Reading mutations in a nanobody against a TIGR02647 family protein

The target is a TIGR02647 family protein from a Parachlamydiaceae bacterium, possibly one domain of it: MGNKSHTKDEKLMVCLYETALEANDVHAQFSRYDIGGKIGLHPKGIDTICVLLLQANFIKKGDQDKILLTKNGEELVHRLLRE

The starting nanobody, numbered sequentially along its chain, is: QVQLQESGGGLVQPGGSLRLSCAASGRLSSNYVMSWFRQAPGKEREFVAVALWDGDETFYADSVQGRFTVSRDDAKNTVYLQMNSLKPEDTAVYYCAIALRGLNLTNYDYWGQGTQVTVSA

A model of the two together, with the target as the first chain:
Amino acid sequence: MGNKSHTKDEKLMVCLYETALEANDVHAQFSRYDIGGKIGLHPKGIDTICVLLLQANFIKKGDQDKILLTKNGEELVHRLLRE
Amino acid sequence: QVQLQESGGGLVQPGGSLRLSCAASGRLSSNYVMSWFRQAPGKEREFVAVALWDGDETFYADSVQGRFTVSRDDAKNTVYLQMNSLKPEDTAVYYCAIALRGLNLTNYDYWGQGTQVTVSA
């Protein structure tokens, strides 16, 4: 929980990554609404961000409403966490 | 304030190539991100490519991966989009956009006016 300010899409990516690390699988799937909810996003905002992250190949769809990091997404998060 | 000017659009046959340019003028922060988007008639605007500030990290939408290449010339504050193996579905107005503080796929600070790319069979 550093003092660095992240945008909403960056917060979603970081939250997904940290949640996946706690599950011991960086590419584990989670509900996009559970992840977005943890960082205070409204469902419409979550949907909008996820459409763009999917198009950019930073995440991919899992079962139902779930999302998971791609290899590109993991690389992006490593960049975001490096100070 | 920052102004963005796209250029390099035009008419090309399928399989052809074009190179788009986006020149930024004005005051830029040190960690800005420039991205390319496109919008075809009757469709939502979609992400195409992004070049991060240091130029070594580029990311692409699945629909253009392997065909398009984004690059930067920091001395000119210019970003390029090399488009190869063009298809009719690449027909769109192409926009560049700049986010002054990191990656921000949903809220870019400034947008260019767009340049038309038409790929006609």

Every structure here, and every judgment of whether binding rises, falls or holds, is computed rather than measured.

Problem: If we make W53R/F59S/T106S in the starting nanobody, do we lose predicted affinity?

Solution: No, we gain it, and this design becomes the parent. In CDR2, Phe59 rests against target Phe58 and Asn72. Ser59 still meets Phe58, but its hydroxyl adds hydrogen bonds to Asn72 and the target's Ala56 backbone. Nearby, binder Val50 gains contact with Phe58, and binder Tyr60 a backbone hydrogen bond to target Asn57. Trp53 only grazes target Arg79, whereas Arg53 forms a salt bridge with target Glu83, despite lying near Arg79's like charge. In CDR3, Ser106 gives up most of threonine's packing on target Ile49 and Leu52. The new polar bonds plausibly help, but the three mutations share the credit.

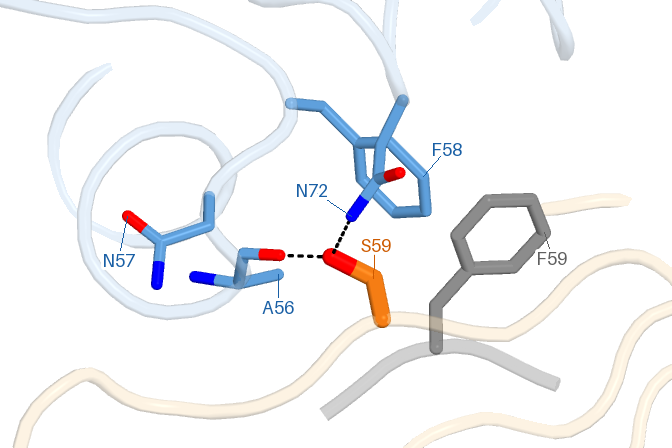
F59S is shown with target Ala56, Asn57, Phe58 and Asn72, with the old side chain gray, the new one orange and target residues blue. Dashes in these pictures mark polar contacts in a single prediction; a bond that most other predictions lack is treated as absent in the text.

Problem: For the S59A variant, indicate the direction of any predicted change in binding.

Solution: Steeply downward, with no reliable bound structure. Alanine is serine without the hydroxyl, so its side chain cannot hydrogen-bond to target Ala56 or Asn72. Those bonds probably matter more than small size alone.

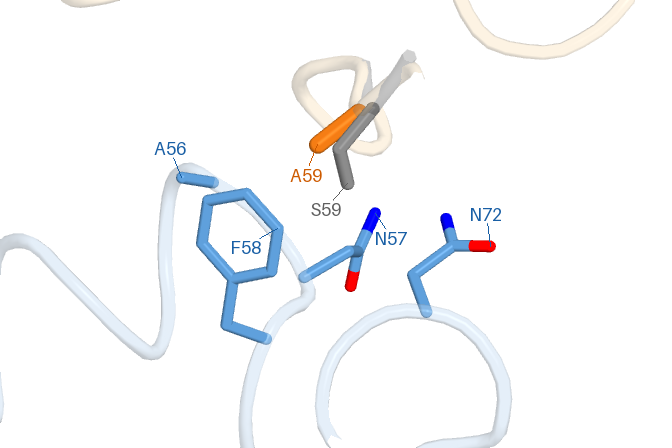
S59A is laid onto the parent's pose beside target Ala56, Phe58 and Asn72.

Problem: True or false: the L103Q variant is predicted to bind less tightly than the parent.

Solution: True, much less tightly, and its placement is uncertain. Leu103 in CDR3 packs against target Glu10 and Phe58 while making backbone hydrogen bonds to Thr7 and Glu10. Glutamine could in principle keep the backbone bonds, so the likelier trouble is a polar amide replacing hydrocarbon against an aromatic ring.

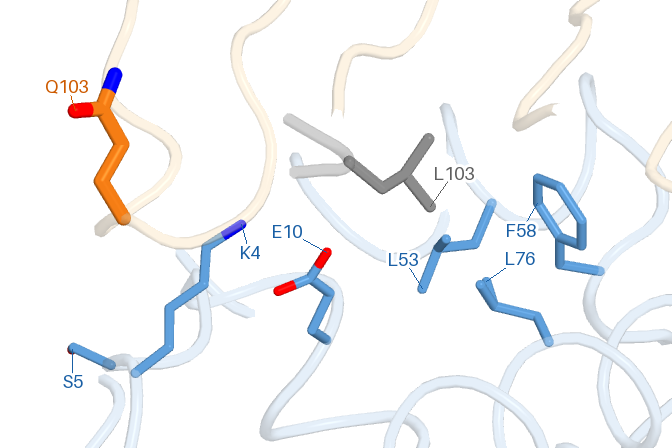
L103Q is overlaid on the parent's pose near target Glu10, Leu53, Phe58 and Leu76.

Problem: After the N104G mutation, does predicted binding go down?

Solution: Yes, sharply, and no convincing complex emerges. Asn104 only brushes target Thr7 and Asp9, so its contacts hardly explain the loss. It lies between binder Leu103 and Leu105, which both make backbone hydrogen bonds to the target, and glycine may leave that stretch too flexible.

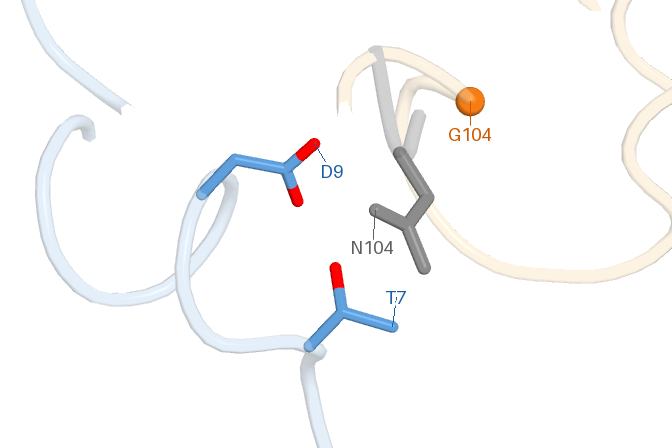
N104G is shown with target Thr7 and Asp9.

Problem: Is the L52F variant predicted to bind better than the parent, worse, or the same?

Solution: Worse. The binder's Leu52, in CDR2, packs on target Leu76. Phenylalanine keeps that contact and also reaches target Phe58, so the contacts offer no clear reason. Perhaps the rigid ring fits this hydrophobic patch less comfortably.

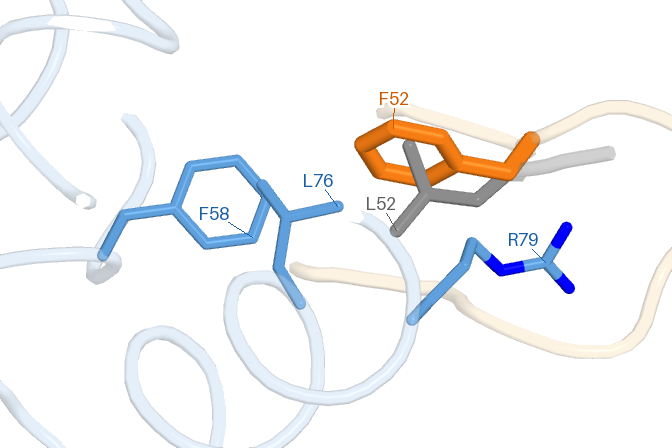
L52F is shown with target Phe58, Leu76 and Arg79.

Problem: Consider R53K/E57G/L103E. Is it expected to raise, lower or preserve binding?

Solution: It lowers binding greatly, leaving no dependable model of the complex. Lys53 keeps the positive charge that pairs with target Glu83, though with shorter reach. Gly57 removes the glutamate that forms a salt bridge with target Arg79. Glu103 brings negative charge to where leucine meets target Glu10 and Phe58. This design cannot apportion the blame.

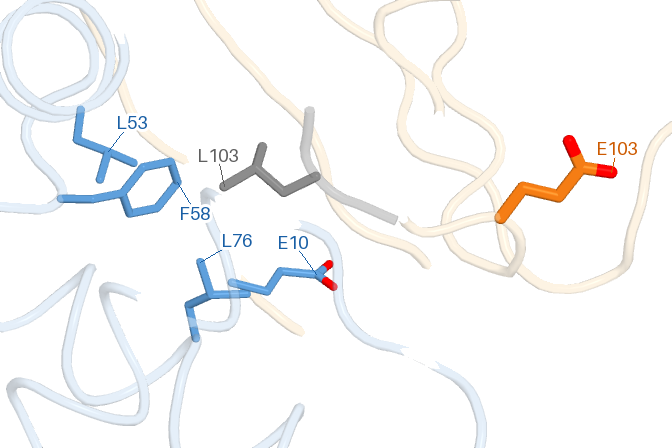
L103E is placed on the parent's pose among target Glu10, Leu53, Phe58 and Leu76.

Problem: If we make T58S, do we lose predicted affinity?

Solution: No, it is roughly kept, and the parent stays. Threonine and serine at this CDR2 position both make only glancing contact with target Asn72, so the lost methyl group seems to do little.

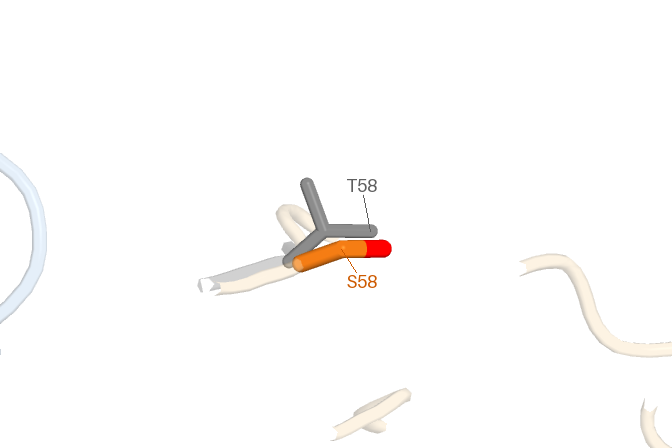
T58S is shown with no target residue close enough to draw.

Problem: For the E57D/S59F/S106T variant, which way does predicted binding move?

Solution: Downward. The shorter Asp57 keeps the salt bridge to target Arg79. Phe59 spreads over target Phe58, Asn72, Glu75 and Leu76, and Thr106 packs on target Thr48, Ile49 and Leu52. However, serine's hydrogen bonds to Ala56 and Asn72 disappear, as do binder Val50's contact with Phe58 and Tyr60's bond to target Asn57. The extra packing apparently fails to repay these losses, though no mutation is isolated.

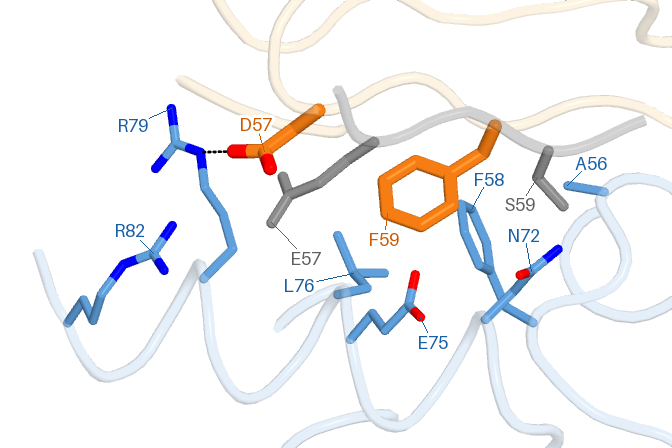
S59F and E57D are shown with target Ala56, Phe58, Asn72, Glu75, Leu76 and Arg79.

Problem: True or false: the S106F variant is expected to bind less tightly than the parent.

Solution: True, by a wide margin, and it finds no settled position on the target. Ser106 just reaches target Leu52. A hydrophobic ring might seem a good partner for leucine, but there may be too little room for it without displacing CDR3.

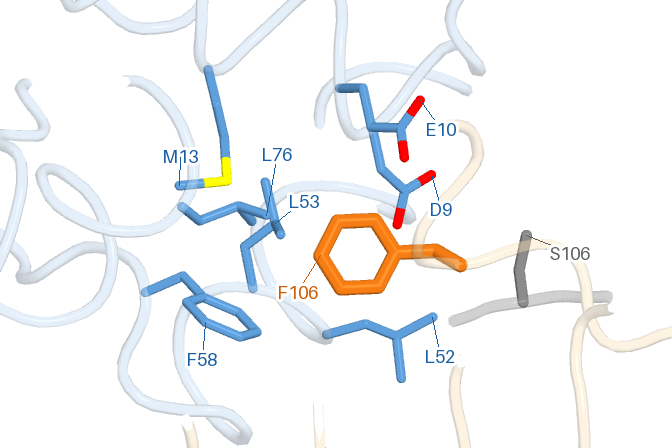
S106F is laid onto the parent's pose near target Asp9, Met13, Leu52 and Leu53.

Problem: Does modelled binding fall after the G102I mutation?

Solution: Yes, a long way, with no trustworthy bound arrangement. Gly102 sits in CDR3, lightly touching target Thr7 and Glu10. Glycine takes little space and allows backbone angles that branched isoleucine resists, and either property could be needed to position neighboring Leu103.

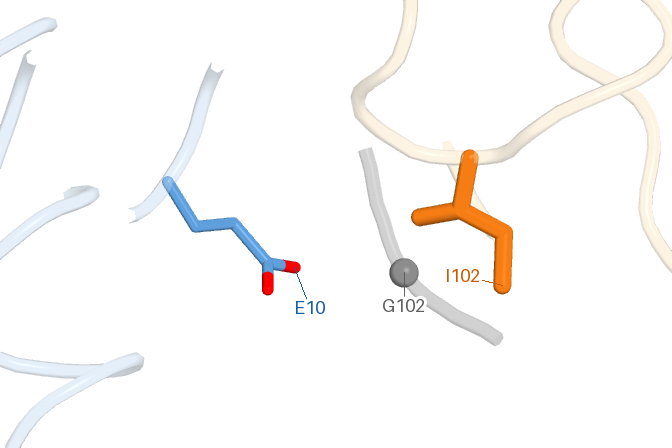
G102I is shown with target Glu10.

Problem: Compared with the parent, is predicted binding of R101T better, worse or the same?

Solution: About the same, so it is not carried forward. Arg101 in CDR3 skims target Lys4 and Thr7, and threonine skims Thr7 and Glu10. Neither makes a firm contact, which suggests that this position does not require a long, charged side chain.

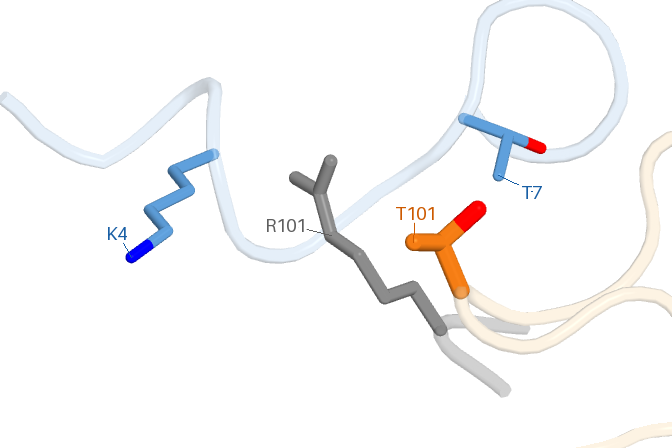
R101T is shown with target Lys4 and Thr7.

Problem: Consider S59R. Does it raise, lower or preserve computed binding?

Solution: It lowers it severely, and the bound geometry is unresolved. Arginine can donate hydrogen bonds, but from the end of a long chain. It probably cannot reproduce serine's close-range bonds to both target Ala56 and Asn72.

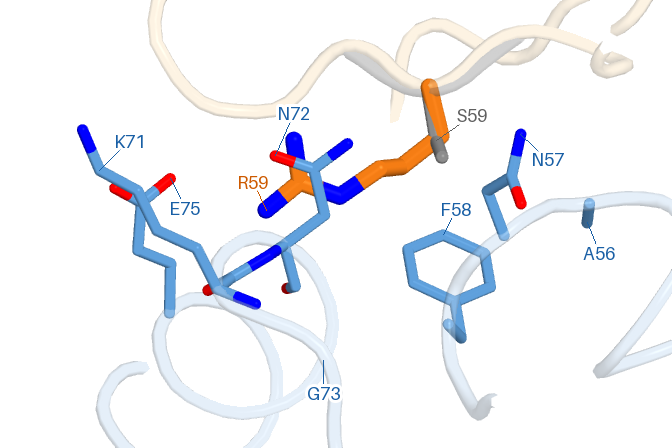
S59R is overlaid on the parent's pose beside target Ala56, Phe58, Asn72 and Glu75.

Problem: If we make Y108A, is affinity predicted to drop?

Solution: No, it rises greatly, and this design becomes the parent. Neither tyrosine nor alanine at this CDR3 position keeps steady contact with the target, so the effect looks indirect. Binder Phe47 gains a backbone hydrogen bond to target Gln55, and Ser106 a hydrogen bond to target Asp9. Against that, binder Leu105 leaves target Leu53, and binder Glu57 nears the like charge of target Glu75. Removing the ring may let the loop settle more favorably.

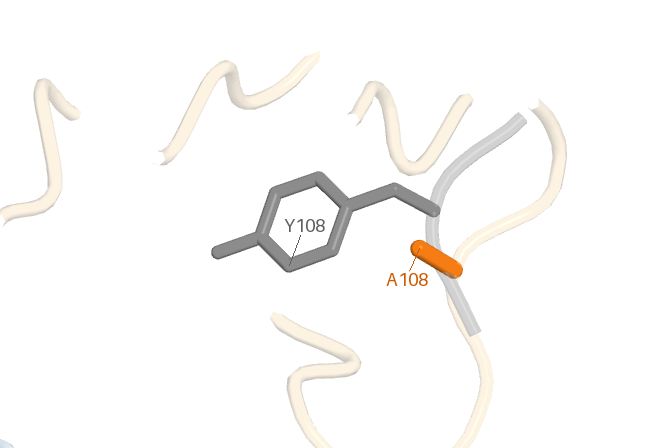
Y108A is shown with no target residue near enough to draw.

Problem: For the D54Y/L103H/N104T variant, give the direction of any expected change in binding.

Solution: Far downward, with no credible bound model. Asp54 in CDR2 only grazes target Arg79, but tyrosine removes its complementary charge. His103 puts a polar ring where leucine packs on target Glu10 and Phe58, and Thr104 replaces the asparagine now resting on target Thr7. Earlier results make positions 103 and 104 suspects without separating their effects here.

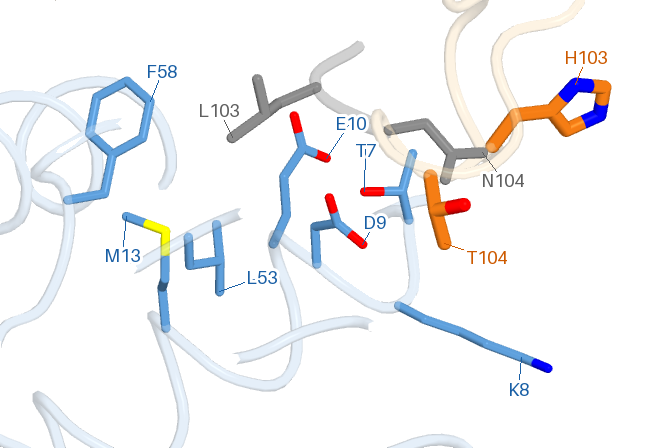
L103H and N104T are placed on the parent's pose near target Thr7, Asp9, Glu10 and Phe58.

Problem: True or false: L103E by itself is predicted to bind less tightly than the parent.

Solution: True, far less tightly, and its position on the target is unclear. So this mutation needs no companions to do harm. A carboxylate is likely both to repel target Glu10 and to make a poor substitute for leucine against target Phe58.

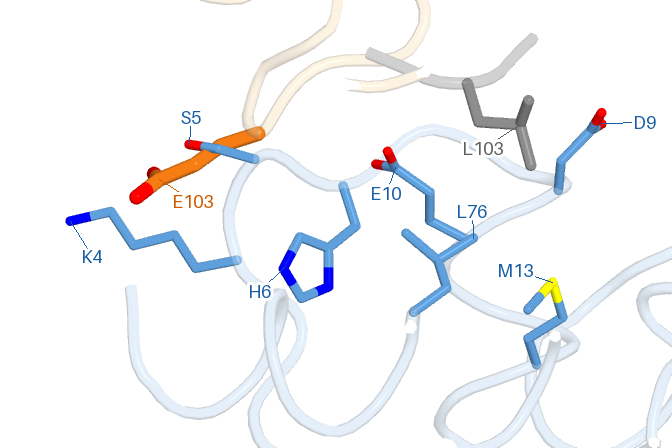
L103E is laid onto the parent's pose near target Asp9, Glu10, Met13 and Leu76.

Problem: After the R101K mutation, does predicted binding go down?

Solution: No, it goes up, and this design becomes the parent. Arginine lightly touches target Thr7 and Glu10. Lysine keeps the positive charge and those faint contacts, and also brushes target Ser5. No salt bridge appears, and so small a difference does not explain the gain.

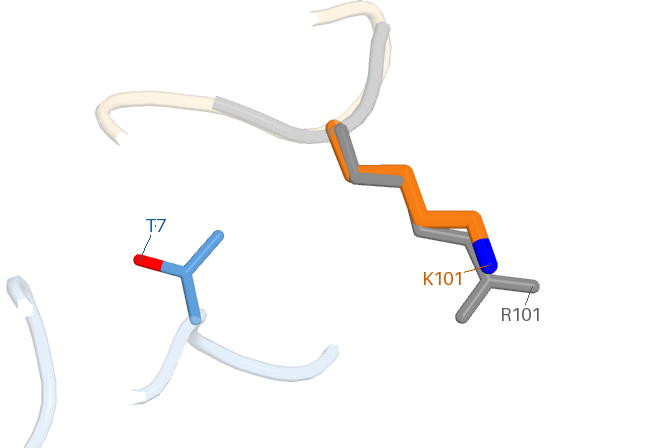
R101K is shown with target Thr7.

Problem: Is S106K expected to bind better than the parent, worse, or the same?

Solution: Worse. Ser106 now sits in light contact with target Asp9, Thr48, Ile49 and Leu52. Lysine packs on Thr48 and Leu52 but forms no salt bridge with Asp9. Binder Leu105 regains target Leu53, while Asn104 loses its packing on target Thr7. As with phenylalanine, a large side chain here may push the loop out of place.

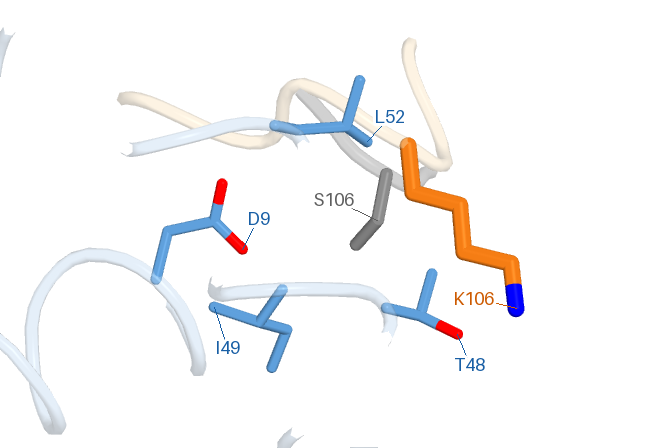
S106K is shown with target Asp9, Thr48, Ile49 and Leu52.

Problem: Consider S59R in the current parent. Does it raise, lower or preserve predicted binding?

Solution: It again lowers it greatly, though this time there is a structure to inspect. Arg59 packs on target Phe58, hydrogen-bonds to Asn72 and adds a salt bridge with Glu75, while binder Ser106 gains a backbone hydrogen bond to target Asp9. Yet the bond to the target's Ala56 backbone is gone, along with binder Val50's contact with Phe58. Serine's close fit seems worth more than the new charge pair.

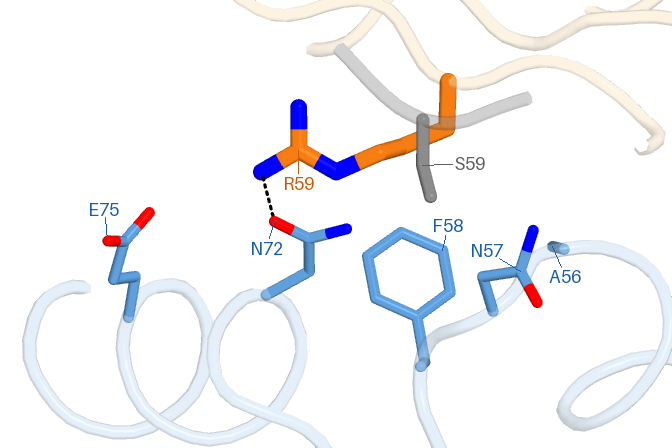
S59R is shown with target Ala56, Phe58, Asn72 and Glu75.

Problem: If we make T58D/S59I/L103M, do we lose predicted affinity?

Solution: Yes, it falls heavily, and the complex cannot be modelled with confidence. Asp58 adds charge at a position that scarcely meets target Asn72. Ile59 lacks the hydroxyl that bonds to target Ala56 and Asn72. Met103 stays hydrophobic but changes the shape lying against target Asp9, Glu10 and Phe58. Losing Ser59 could suffice, so we cannot judge the other two mutations individually.

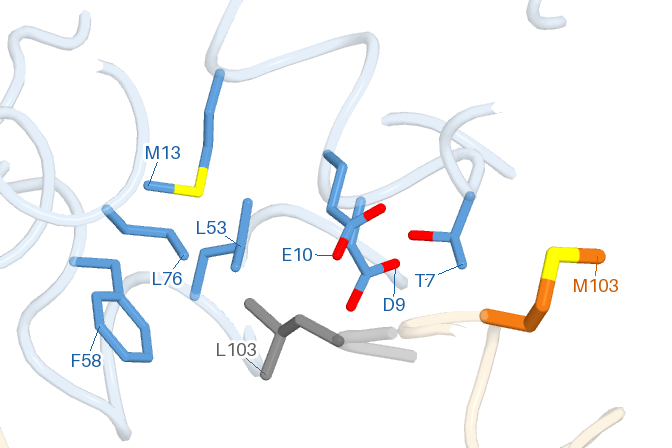
L103M is overlaid on the parent's pose near target Asp9, Glu10 and Phe58.

The best design overall carries W53R/F59S/R101K/T106S/Y108A. It is predicted to bind far better than the starting nanobody, with a confidently modelled interface, and its sequence is: QVQLQESGGGLVQPGGSLRLSCAASGRLSSNYVMSWFRQAPGKEREFVAVALRDGDETSYADSVQGRFTVSRDDAKNTVYLQMNSLKPEDTAVYYCAIALKGLNLSNADYWGQGTQVTVSA

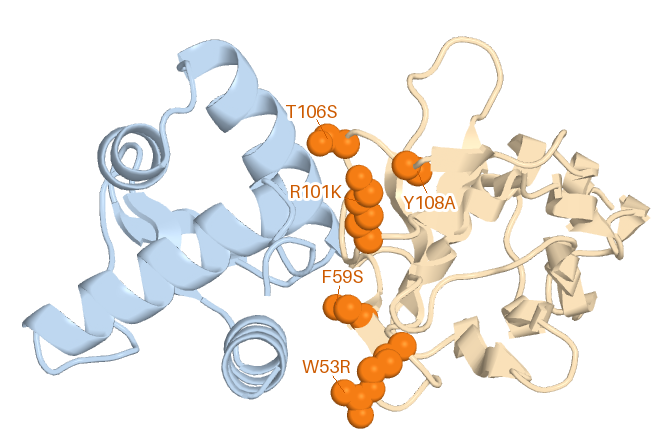
The whole final complex is shown with the target pale blue, the binder pale orange and side chains that differ from the start as orange spheres.

The predictions favor a binder that surrounds target Phe58 with modest side chains: Val50, Leu52, Ser59 and Leu103. Position 59 is best served by a small hydroxyl that bonds to target Ala56 and Asn72, and position 103 by hydrophobic leucine. In CDR3, Leu103 and Leu105 make backbone hydrogen bonds to target Thr7, Asp9 and Glu10, with Gly102 and Asn104 worth keeping beside them. Framework Phe47, Tyr60 and Asp62 add hydrogen bonds to target Gln55 and Asn57. Binder Glu57 and Arg53 pair with target Arg79 and Glu83, respectively, though neither is tested alone.

The predictions also favor lysine at binder position 101, a small residue at 106 and alanine at 108. They argue against replacing Ser59, putting polarity or charge at 103, and adding bulk at 52, 102 or 106, even where a larger side chain would touch more of the target.